# Reading the interface of a minibinder for PCu(A)C

The starting design is a helical minibinder of 76 residues that rests its second and third helices against strands and neighboring loops of its target, the copper chaperone PCu(A)C from Candidatus Accumulibacter. All structures here, and all verdicts on whether binding rises, falls or holds, are computed rather than measured.

Target sequence: MRLHPTLIALAAALALPLSTRAAPSDLTVVAPYVRLSPPGTANTAAFMTIRNTGNSDRKLLRVESPVARSVELHSHSNDHGVMRMRQVTEIELKAGVHTELKPGSYHVMLIDLRQPLQEGDTVPLTLSFDDGDSSRIDAPVRKPQTVIDADPGTAPATRMQH

Starting binder sequence: MDMEKLGQFFDFLIERASPEMAEIFRANQKDFAENYRGLPEREVRIALEFMQNQLDERDAKLFAEGYQGLLRALAQ

Modelled complex:
């Protein structure tokens, strides 16, 4: 009994390469930024909105950046002014929803910055999603708020001793 | 983490903050004393620096002044 080799040739059509593109258009990162932290701190946070215009719930699994030694996904709760943060393994991106990573919600924690950031710098972030897709974005560094007062040096005498 | 030095850091903030922010710092002082005891200093510092990151520029400057003192005290 002889096998027909032609059956093996038909299987090659199933070997079409998967897409190598960045995240499909159904996941869009909007208004990313990194907050400037004062000199002497080693950590800061990134914020953004992620739009899921698709029909399936998705998940953000990981963020990476060359500017930090590690990057973590965190949730933030506020219970009567008590600010707690906790590392999470994923952030759900519900279908048809804009998921905000903002103060009081989820955020991306940049831990052990390799060099100090300055206002006007951009921070490259690579987001990895549950379907194996990724998105590469640039997040500008922003100050929390511009100080607008007549006396920026009002508290130099508050130097601490230990 | 030295919880006495951390408490003193929060005392510094409480004394100098607006009444509203002082209540927030007081609540967080209690939470750190109850829930961060025994955690590595690095984890406590990450939480403190995130708190600073959430403050407006005026309160963040006050925080930074006290925090420099805390870090120096911990280094001894």
């Amino acid at each position: 009994m002889r096998l027909h080799p032609t059956l093996i040739a038909l299987a090659a059509a199933l070997a079409l390469p998967l897409s190598t593109r960045a995240a499909p258009s159904d996941l869009t990162v909007v208004a990313p930024y990194v907050r400037l932290s004062p000199p002497g701190t080693a950590n800061t946070a990134a914020f953004m909105t992620i739009r899921n215009t698709g029909n399936s719930d998705r998940k953000l699994l990981r963020v990476e950046s060359p500017v930090a030694r590690s990057v973590e996904l965190h949730s933030h709760s506020n219970d009567h002014g008590v600010m707690r943060m906790r590392q999470v393994t994923e952030i759900e991106l519900k279908a048809g929803v804009h998921t905000e990573l903002k103060p009081g919600s989820y955020h991306v924690m940049l831990i052990d910055l390799r060099q100090p950031l300055q206002e006007g710098d951009t921070v490259p972030l690579t987001l990895s999603f549950d379907d194996g897709d990724s998105s590469r974005i640039d997040a500008p560094v922003r100050k929390p708020q511009t100080v607008i007062d007549a006396d920026p040096g009002t508290a130099p005498a508050t130097r601490m001793q230990h | 983490m030295d919880m006495e030095k951390l408490g003193q850091f929060f005392d510094f903030l409480i004394e100098r903050a607006s009444p509203e922010m002082a209540e927030i710092f007081r609540a967080n002082q209690k939470d750190f004393a109850e829930n961060y005891r025994g955690l590595p200093e690095r984890e406590v510092r990450i939480a403190l620096e995130f708190m600073q990151n959430q403050l407006d520029e005026r309160d963040a400057k006050l925080f930074a002044e006290g925090y420099q003192g805390l870090l120096r005290a911990l280094a001894q």

On binder helix 2, Ile24, Asn28 and Asp31 meet the target's stretch from Gly81 to Arg84. On helix 3, Glu49 and Asn53 make hydrogen bonds in the target's Arg35 to Thr44 region, while Ile46, Phe50 and Met51 cover a surface rich in methionine and histidine. Each candidate changes the binder and is compared with its parent, the best design so far.

## 1. Lys30 and Asp31

Binder Lys30 has no stable target contact, while Asp31 lies against the target's Val82 and forms a salt bridge with its Arg84. Is any binding penalty predicted for arginine in place of Lys30 with tyrosine in place of Asp31?

None, and no bonus either, so the parent stays. The binder adopts a different pose, with Tyr31 hydrogen-bonding to the backbone of target Leu36 and resting on Pro38 and Pro39. These contacts may offset the lost salt bridge.

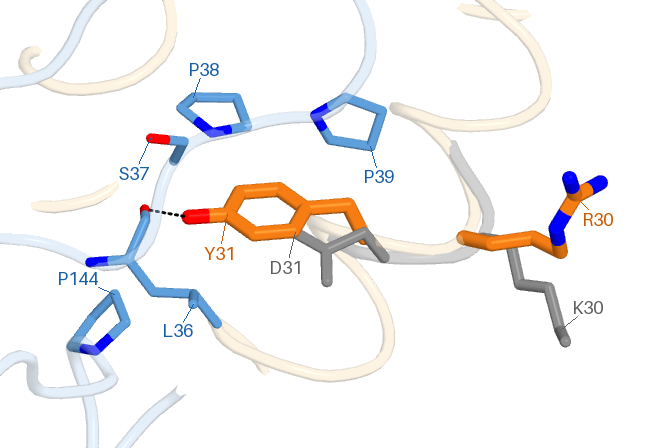
Tyrosine in place of Asp31 and arginine in place of Lys30, with the old binder laid onto the new pose, old side chains gray, new ones orange, and target residues including Leu36, Pro38 and Pro39 blue. The close-ups each come from a single predicted structure, whose polar contacts are dashed; the text goes by what most predictions agree on, which may be fewer bonds.

## 2. Ala73

Ala73, on binder helix 4, makes no lasting contact with the target. True or false: leucine in place of Ala73 changes predicted binding very little.

True, and the parent is kept. Leucine also fails to engage the target, so its extra hydrophobic surface probably adds nothing to the interface.

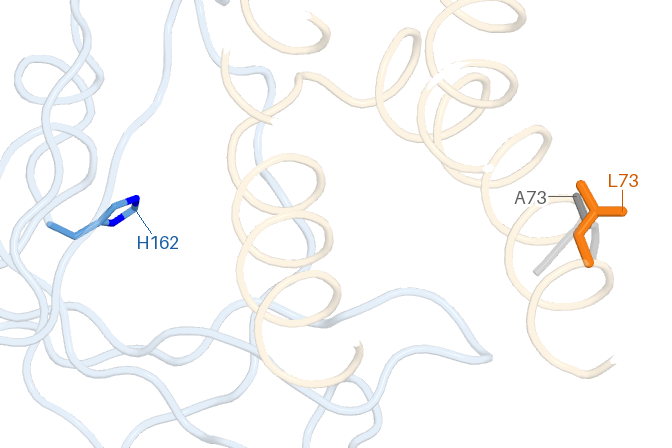
Leucine in place of Ala73, shown with target His162.

## 3. Glu49 and Gln54

Binder Glu49 rests on target Thr41 and hydrogen-bonds to the backbone of Ala42 and Asn43, as well as the Asn43 side chain. Binder Gln54 only grazes target Phe47 and Pro103. What do lysine in place of Glu49 and methionine in place of Gln54 do to the modelled strength of the complex?

They weaken it greatly, and both are dropped. The candidate cannot be placed reliably on the target, so its contacts are unknown. Lysine reverses the charge and cannot accept hydrogen bonds as glutamate does, a plausible cause, although the methionine may contribute.

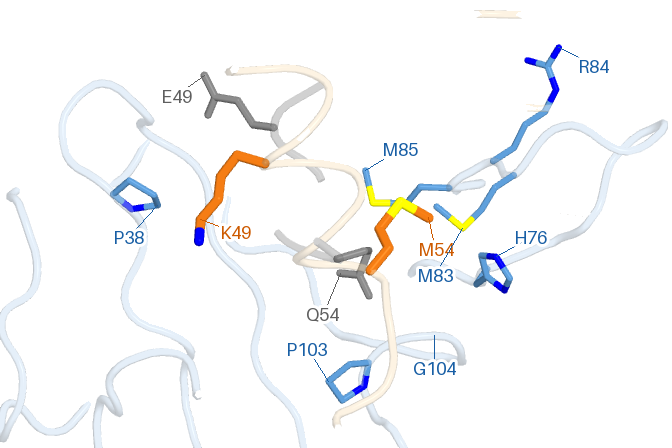
Lysine in place of Glu49 and methionine in place of Gln54, with target residues including Pro38, His76, Met85 and Pro103.

## 4. Arg42

Arg42, on binder helix 3, lightly brushes the target's Ser70, Ile111 and Asp112. Is the prediction a gain, a loss or no change for leucine in place of Arg42?

A loss, so arginine stays. Leucine finds no consistent partner, and the binder sits differently. Arginine's positive charge near target Asp112 may help orient the helix, though such faint contacts explain the result only weakly.

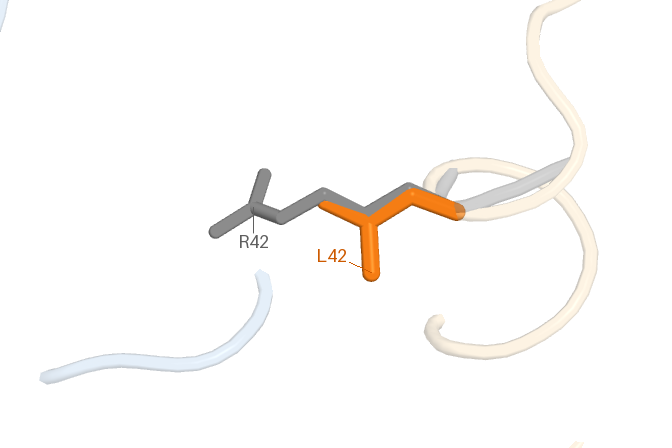
Leucine in place of Arg42, with the old binder laid onto the new pose and no target residue near enough to draw.

## 5. Ile46 and Glu49

Binder Ile46 sits against target Met109 and Ile111, a helical turn from binder Glu49 and its hydrogen bonds. What is the expected affinity change with phenylalanine in place of Ile46 and asparagine in place of Glu49?

A large decrease, and the parent stands. No trustworthy arrangement of the complex emerges. Asparagine is neutral and may be too short to reach glutamate's partners, while phenylalanine may crowd its site. The effects cannot be separated here.

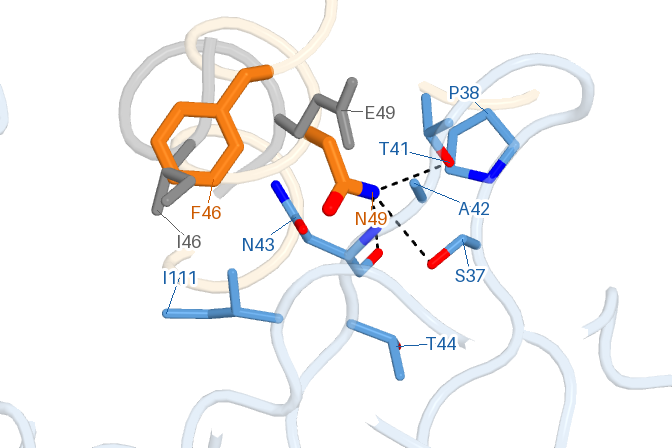
Phenylalanine in place of Ile46 and asparagine in place of Glu49, with target residues including Thr41, Ala42, Asn43 and Ile111.

## 6. Asp31

Binder Asp31 touches target Val82 and pairs with the charge of target Arg84. Does glutamate in place of Asp31 leave predicted binding unchanged?

Yes, essentially, and aspartate is retained. Glutamate preserves those interactions and also lies along Arg84, while binder Arg42 gains a hydrogen bond to target Ser70. The site appears to accommodate either length of acidic side chain.

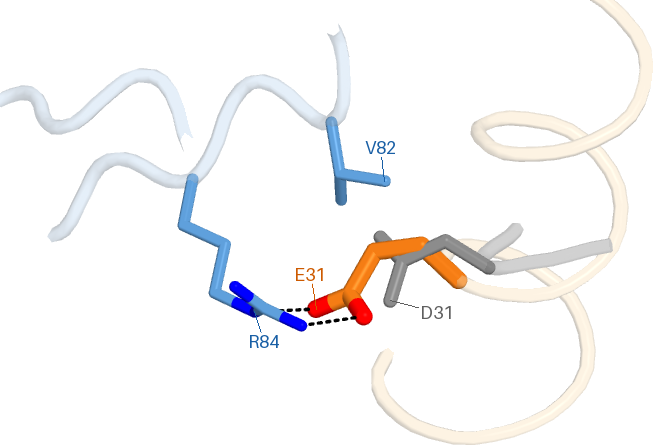
Glutamate in place of Asp31, with target Val82 and Arg84.

## 7. Ala27 and Glu49

Ala27, on binder helix 2, just reaches target Val82, and binder Glu49 bonds to target Ala42 and Asn43. Is there a computed binding penalty for isoleucine in place of Ala27 with phenylalanine in place of Glu49?

Yes, a heavy one, and neither change is kept. The binder's position becomes uncertain. A phenyl ring cannot reproduce the carboxylate's hydrogen bonds, which probably matters, but added bulk at position 27 could also hurt.

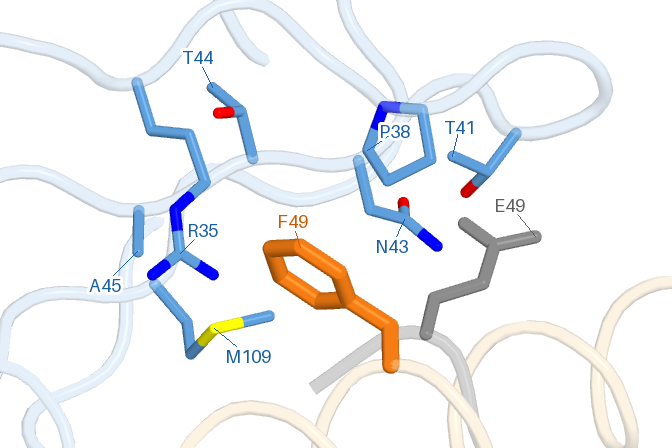
Phenylalanine in place of Glu49, with target residues including Thr41, Asn43 and Thr44.

## 8. Arg16

Arg16, on binder helix 1, has no regular partner on the target. True or false: compared with the parent, lysine in place of Arg16 makes little difference to predicted binding.

True, so the parent continues. Lysine keeps the positive charge and likewise stays out of the interface, which would explain the indifference.

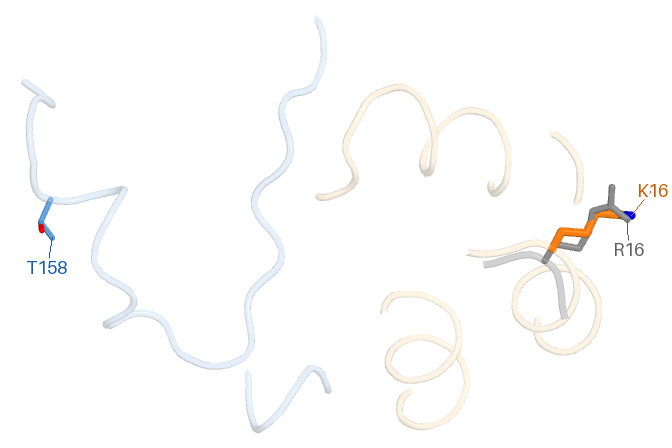
Lysine in place of Arg16, shown with target Thr158.

## 9. Gly69

Gly69, on binder helix 4, forms no persistent target contact. What does isoleucine in place of Gly69 do to the computed strength of the complex?

Nothing notable, and glycine remains. The much larger side chain seems to be tolerated, but it gains no hold on the target.

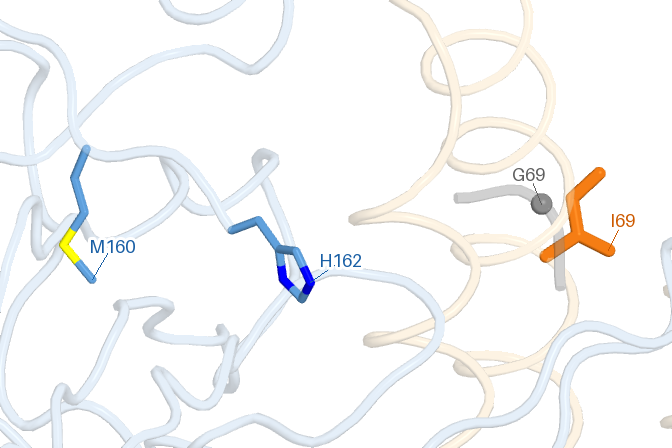
Isoleucine in place of Gly69, with target Met160 and His162.

## 10. Phe32

Phe32, on binder helix 2, does not consistently touch the target. Gain, loss or no change in predicted binding from tyrosine in place of Phe32?

No change, and the candidate is set aside. Tyrosine makes no stable contact either, so its added hydroxyl apparently has no target partner in this parent.

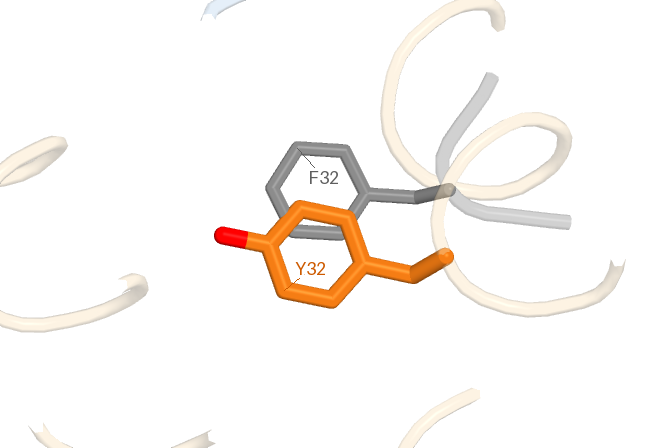
Tyrosine in place of Phe32, with no target residue close enough to show.

## 11. Arg16 and Phe50

Binder Arg16 lies outside the interface, whereas Phe50 nestles among the target's Ala45, His76, Met85, His107 and Met109. What affinity change is expected from proline in place of Arg16 and tyrosine in place of Phe50?

None to speak of, so neither is adopted. Pro16 has no steady partner. Tyr50 hydrogen-bonds to target His76 and trades contact with Ala45 for Met83 and Arg84. As the pose shifts, binder Arg45 and Gln52 gain hydrogen bonds to target Gly40 and Arg35 respectively, while binder Asn53 loses its bond to target Thr44. The gains and losses may cancel.

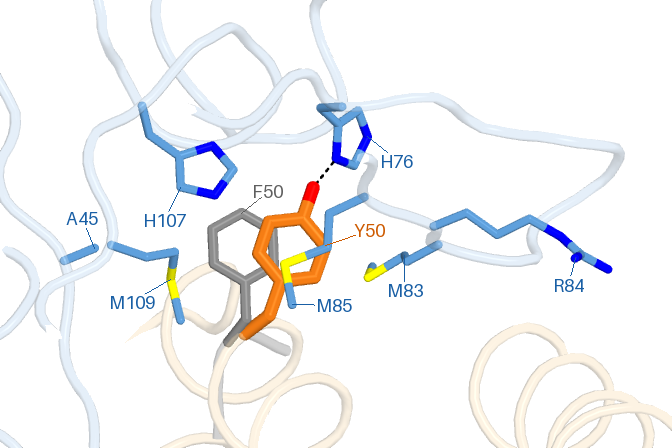
Tyrosine in place of Phe50, with target residues including His76, Met85, His107 and Met109.

## 12. Glu49

Binder Glu49 engages the target from Thr41 to Asn43. Does arginine in place of Glu49, with nothing else altered, leave modelled binding unchanged?

No, it falls sharply, and glutamate stays. Again there is no dependable pose. This candidate isolates position 49, and together with the lysine, asparagine and phenylalanine candidates it suggests that the site needs a carboxylate with enough reach to accept hydrogen bonds from the target's backbone.

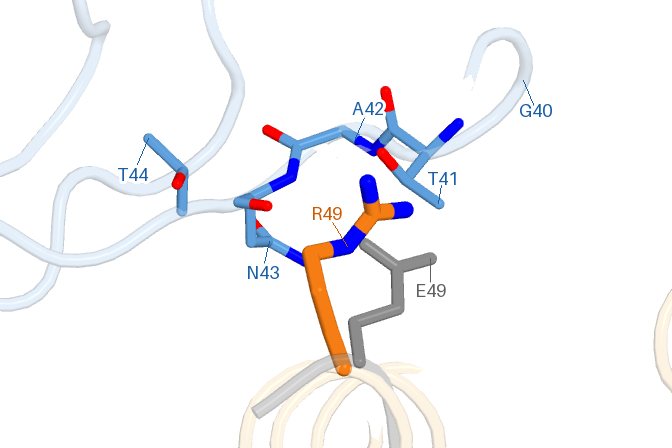
Arginine in place of Glu49, laid onto the parent's pose, with target Gly40 through Thr44.

## 13. Asn53 and Leu71

Binder Asn53 hydrogen-bonds to target Ser37 and Thr44, and both touches target Arg35 and bonds to it through its own backbone. Leu71, on binder helix 4, has no lasting target contact. Any predicted binding penalty from leucine in place of Asn53 and serine in place of Leu71?

None; the prediction is a bonus, and this candidate becomes the parent. Leu53 keeps the backbone bond and fits against target Arg35, Pro38 and Thr44. The pose shifts, and binder Gln54 gains a hydrogen bond to target His76. Ser71 stays off the interface, so nonpolar packing at position 53 is a plausible explanation, but neither change is tested alone.

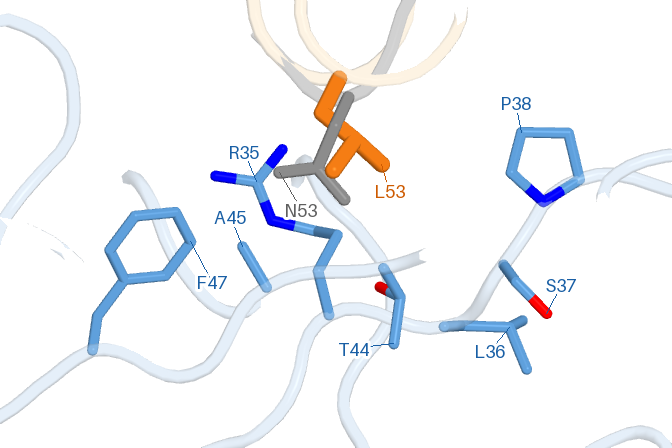
Leucine in place of Asn53, with target residues including Arg35, Ser37, Pro38 and Thr44.

## 14. Phe32

In the new parent, binder Phe32 still lacks a stable target contact. True or false: tyrosine in place of Phe32 changes computed binding very little.

False; predicted binding improves, and Tyr32 is carried forward. It now skims target Met83, a contact too slight to explain the gain well. The same change is neutral in candidate 10, so its value seems to depend on the parent, perhaps through the shifted pose.

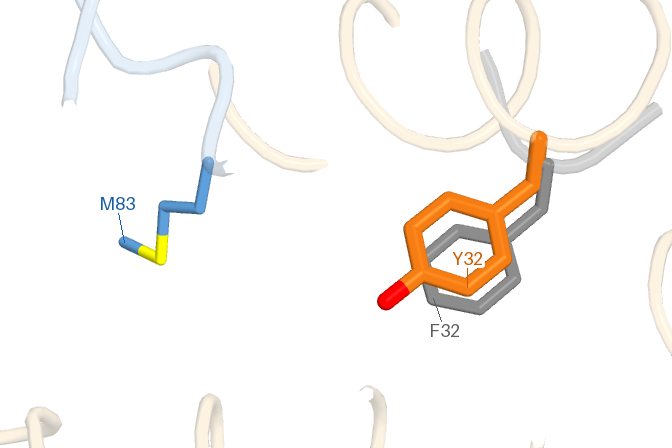
Tyrosine in place of Phe32, with target Met83.

## 15. Phe50

Binder Phe50 now lies against the target's Ala45, Phe47, His76, Met85, His107 and Met109. What does glutamate in place of Phe50 do to the predicted strength of the complex?

It strengthens it greatly, and Glu50 joins the parent. Glutamate hydrogen-bonds to target His74 and His107 while still touching Met85 and Met109. The pose shifts too: binder Ile24 moves from target Gly81 to Met83, and binder Ile46 leaves target Ile111.

A site that holds an aromatic ring can look simply hydrophobic, but histidines also offer polar partners. The carboxylate probably satisfies these histidines in a way that neither phenylalanine nor tyrosine does, while glutamate's methylene groups can still lie against the methionines.

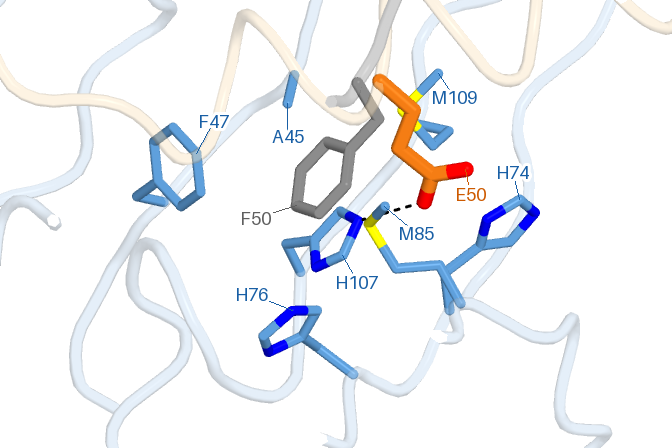
Glutamate in place of Phe50, with target residues including His74, Met85, His107 and Met109.

## 16. Glu50 and Leu53

Binder Glu50 bonds to target His74 and His107, and binder Leu53 contacts target Arg35, Thr44, Ala45 and Met109. Gain, loss or no change in expected binding from leucine in place of Glu50 and methionine in place of Leu53?

A large loss, so the parent is retained. Leu50 touches only target Met109, while Met53 keeps most of leucine's contacts but loses Met109. Binder Asp56 gains a salt bridge to target Arg159, and binder Gln52 loses its backbone bond to target Arg35. Losing the histidine bonds is the likeliest cause, given candidate 15, though Met53 may share responsibility.

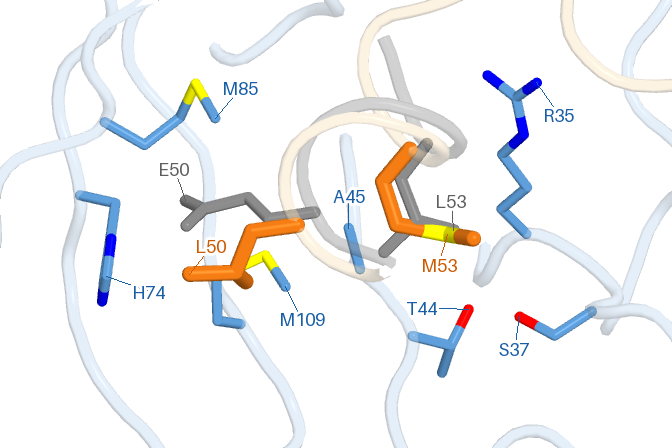
Leucine in place of Glu50 and methionine in place of Leu53, with target residues including Arg35, Thr44, His74 and Met109.

## 17. Glu57 and Ala64

On binder helix 4, Glu57 touches target Gln145 and hydrogen-bonds to target Thr146, while Ala64 meets target Pro38. What is the expected affinity change with alanine in place of Glu57 and leucine in place of Ala64?

A decrease, and both are discarded. Ala57 lies along target Pro144 to Thr146 and bonds backbone to backbone with Gln145, but the Thr146 hydrogen bond is gone. Leu64 still meets Pro38, which binder Gln52 no longer touches. The backbones of binder Gln52 and Leu55 lose their bonds to target Arg35, although the Gln52 side chain gains one. Disturbing this region may explain the decrease, and either change could be responsible.

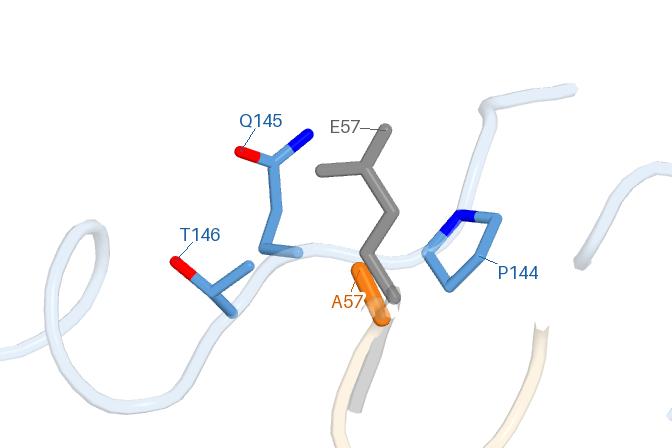
Alanine in place of Glu57, with target Pro144, Gln145 and Thr146.

## The resulting design

Candidate 15 is the best overall, with a confidently modelled interface and far better predicted binding than the start. It carries tyrosine in place of Phe32, glutamate in place of Phe50, leucine in place of Asn53 and serine in place of Leu71.

Final binder sequence: MDMEKLGQFFDFLIERASPEMAEIFRANQKDYAENYRGLPEREVRIALEEMQLQLDERDAKLFAEGYQGLSRALAQ

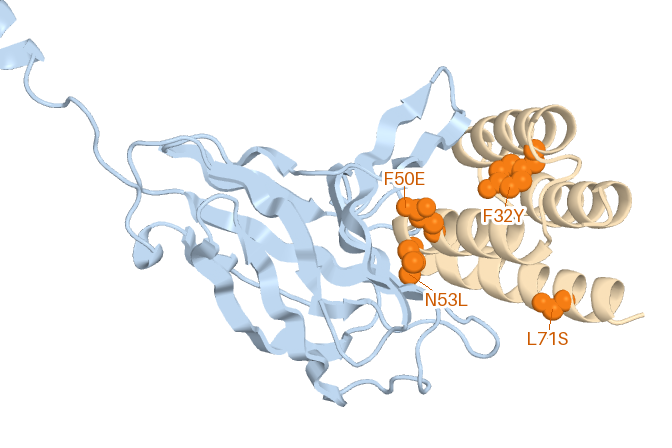
The whole final complex, with the target pale blue, the binder pale orange, and side chains that differ from the start as orange spheres.

## What this target wants

The predictions favor an interface built on binder helix 3, with glutamate at position 49 for target Ala42 and Asn43, and glutamate at 50 for target His74 and His107. Leucine appears to suit position 53, although it is only introduced together with Ser71. Arginine is preferred to leucine at 42, where it ends up in a salt bridge with target Asp112.

Binder helix 2 supplies support, with Asn28 bonding to the backbone of target Gly81 and Met83. Binder position 31 tolerates either acid, and tyrosine at 32 helps once Leu53 and Ser71 are present. The changes tried at positions 16, 69 and 73, off the interface, offer no predicted benefit.

Above all, the predictions argue against basic, shorter neutral or aromatic replacements for binder Glu49, and against a purely hydrophobic side chain at 50. More tentatively, they disfavor changes that disrupt the bonds from the binder's backbone at 52 and 55 to the target's Arg35.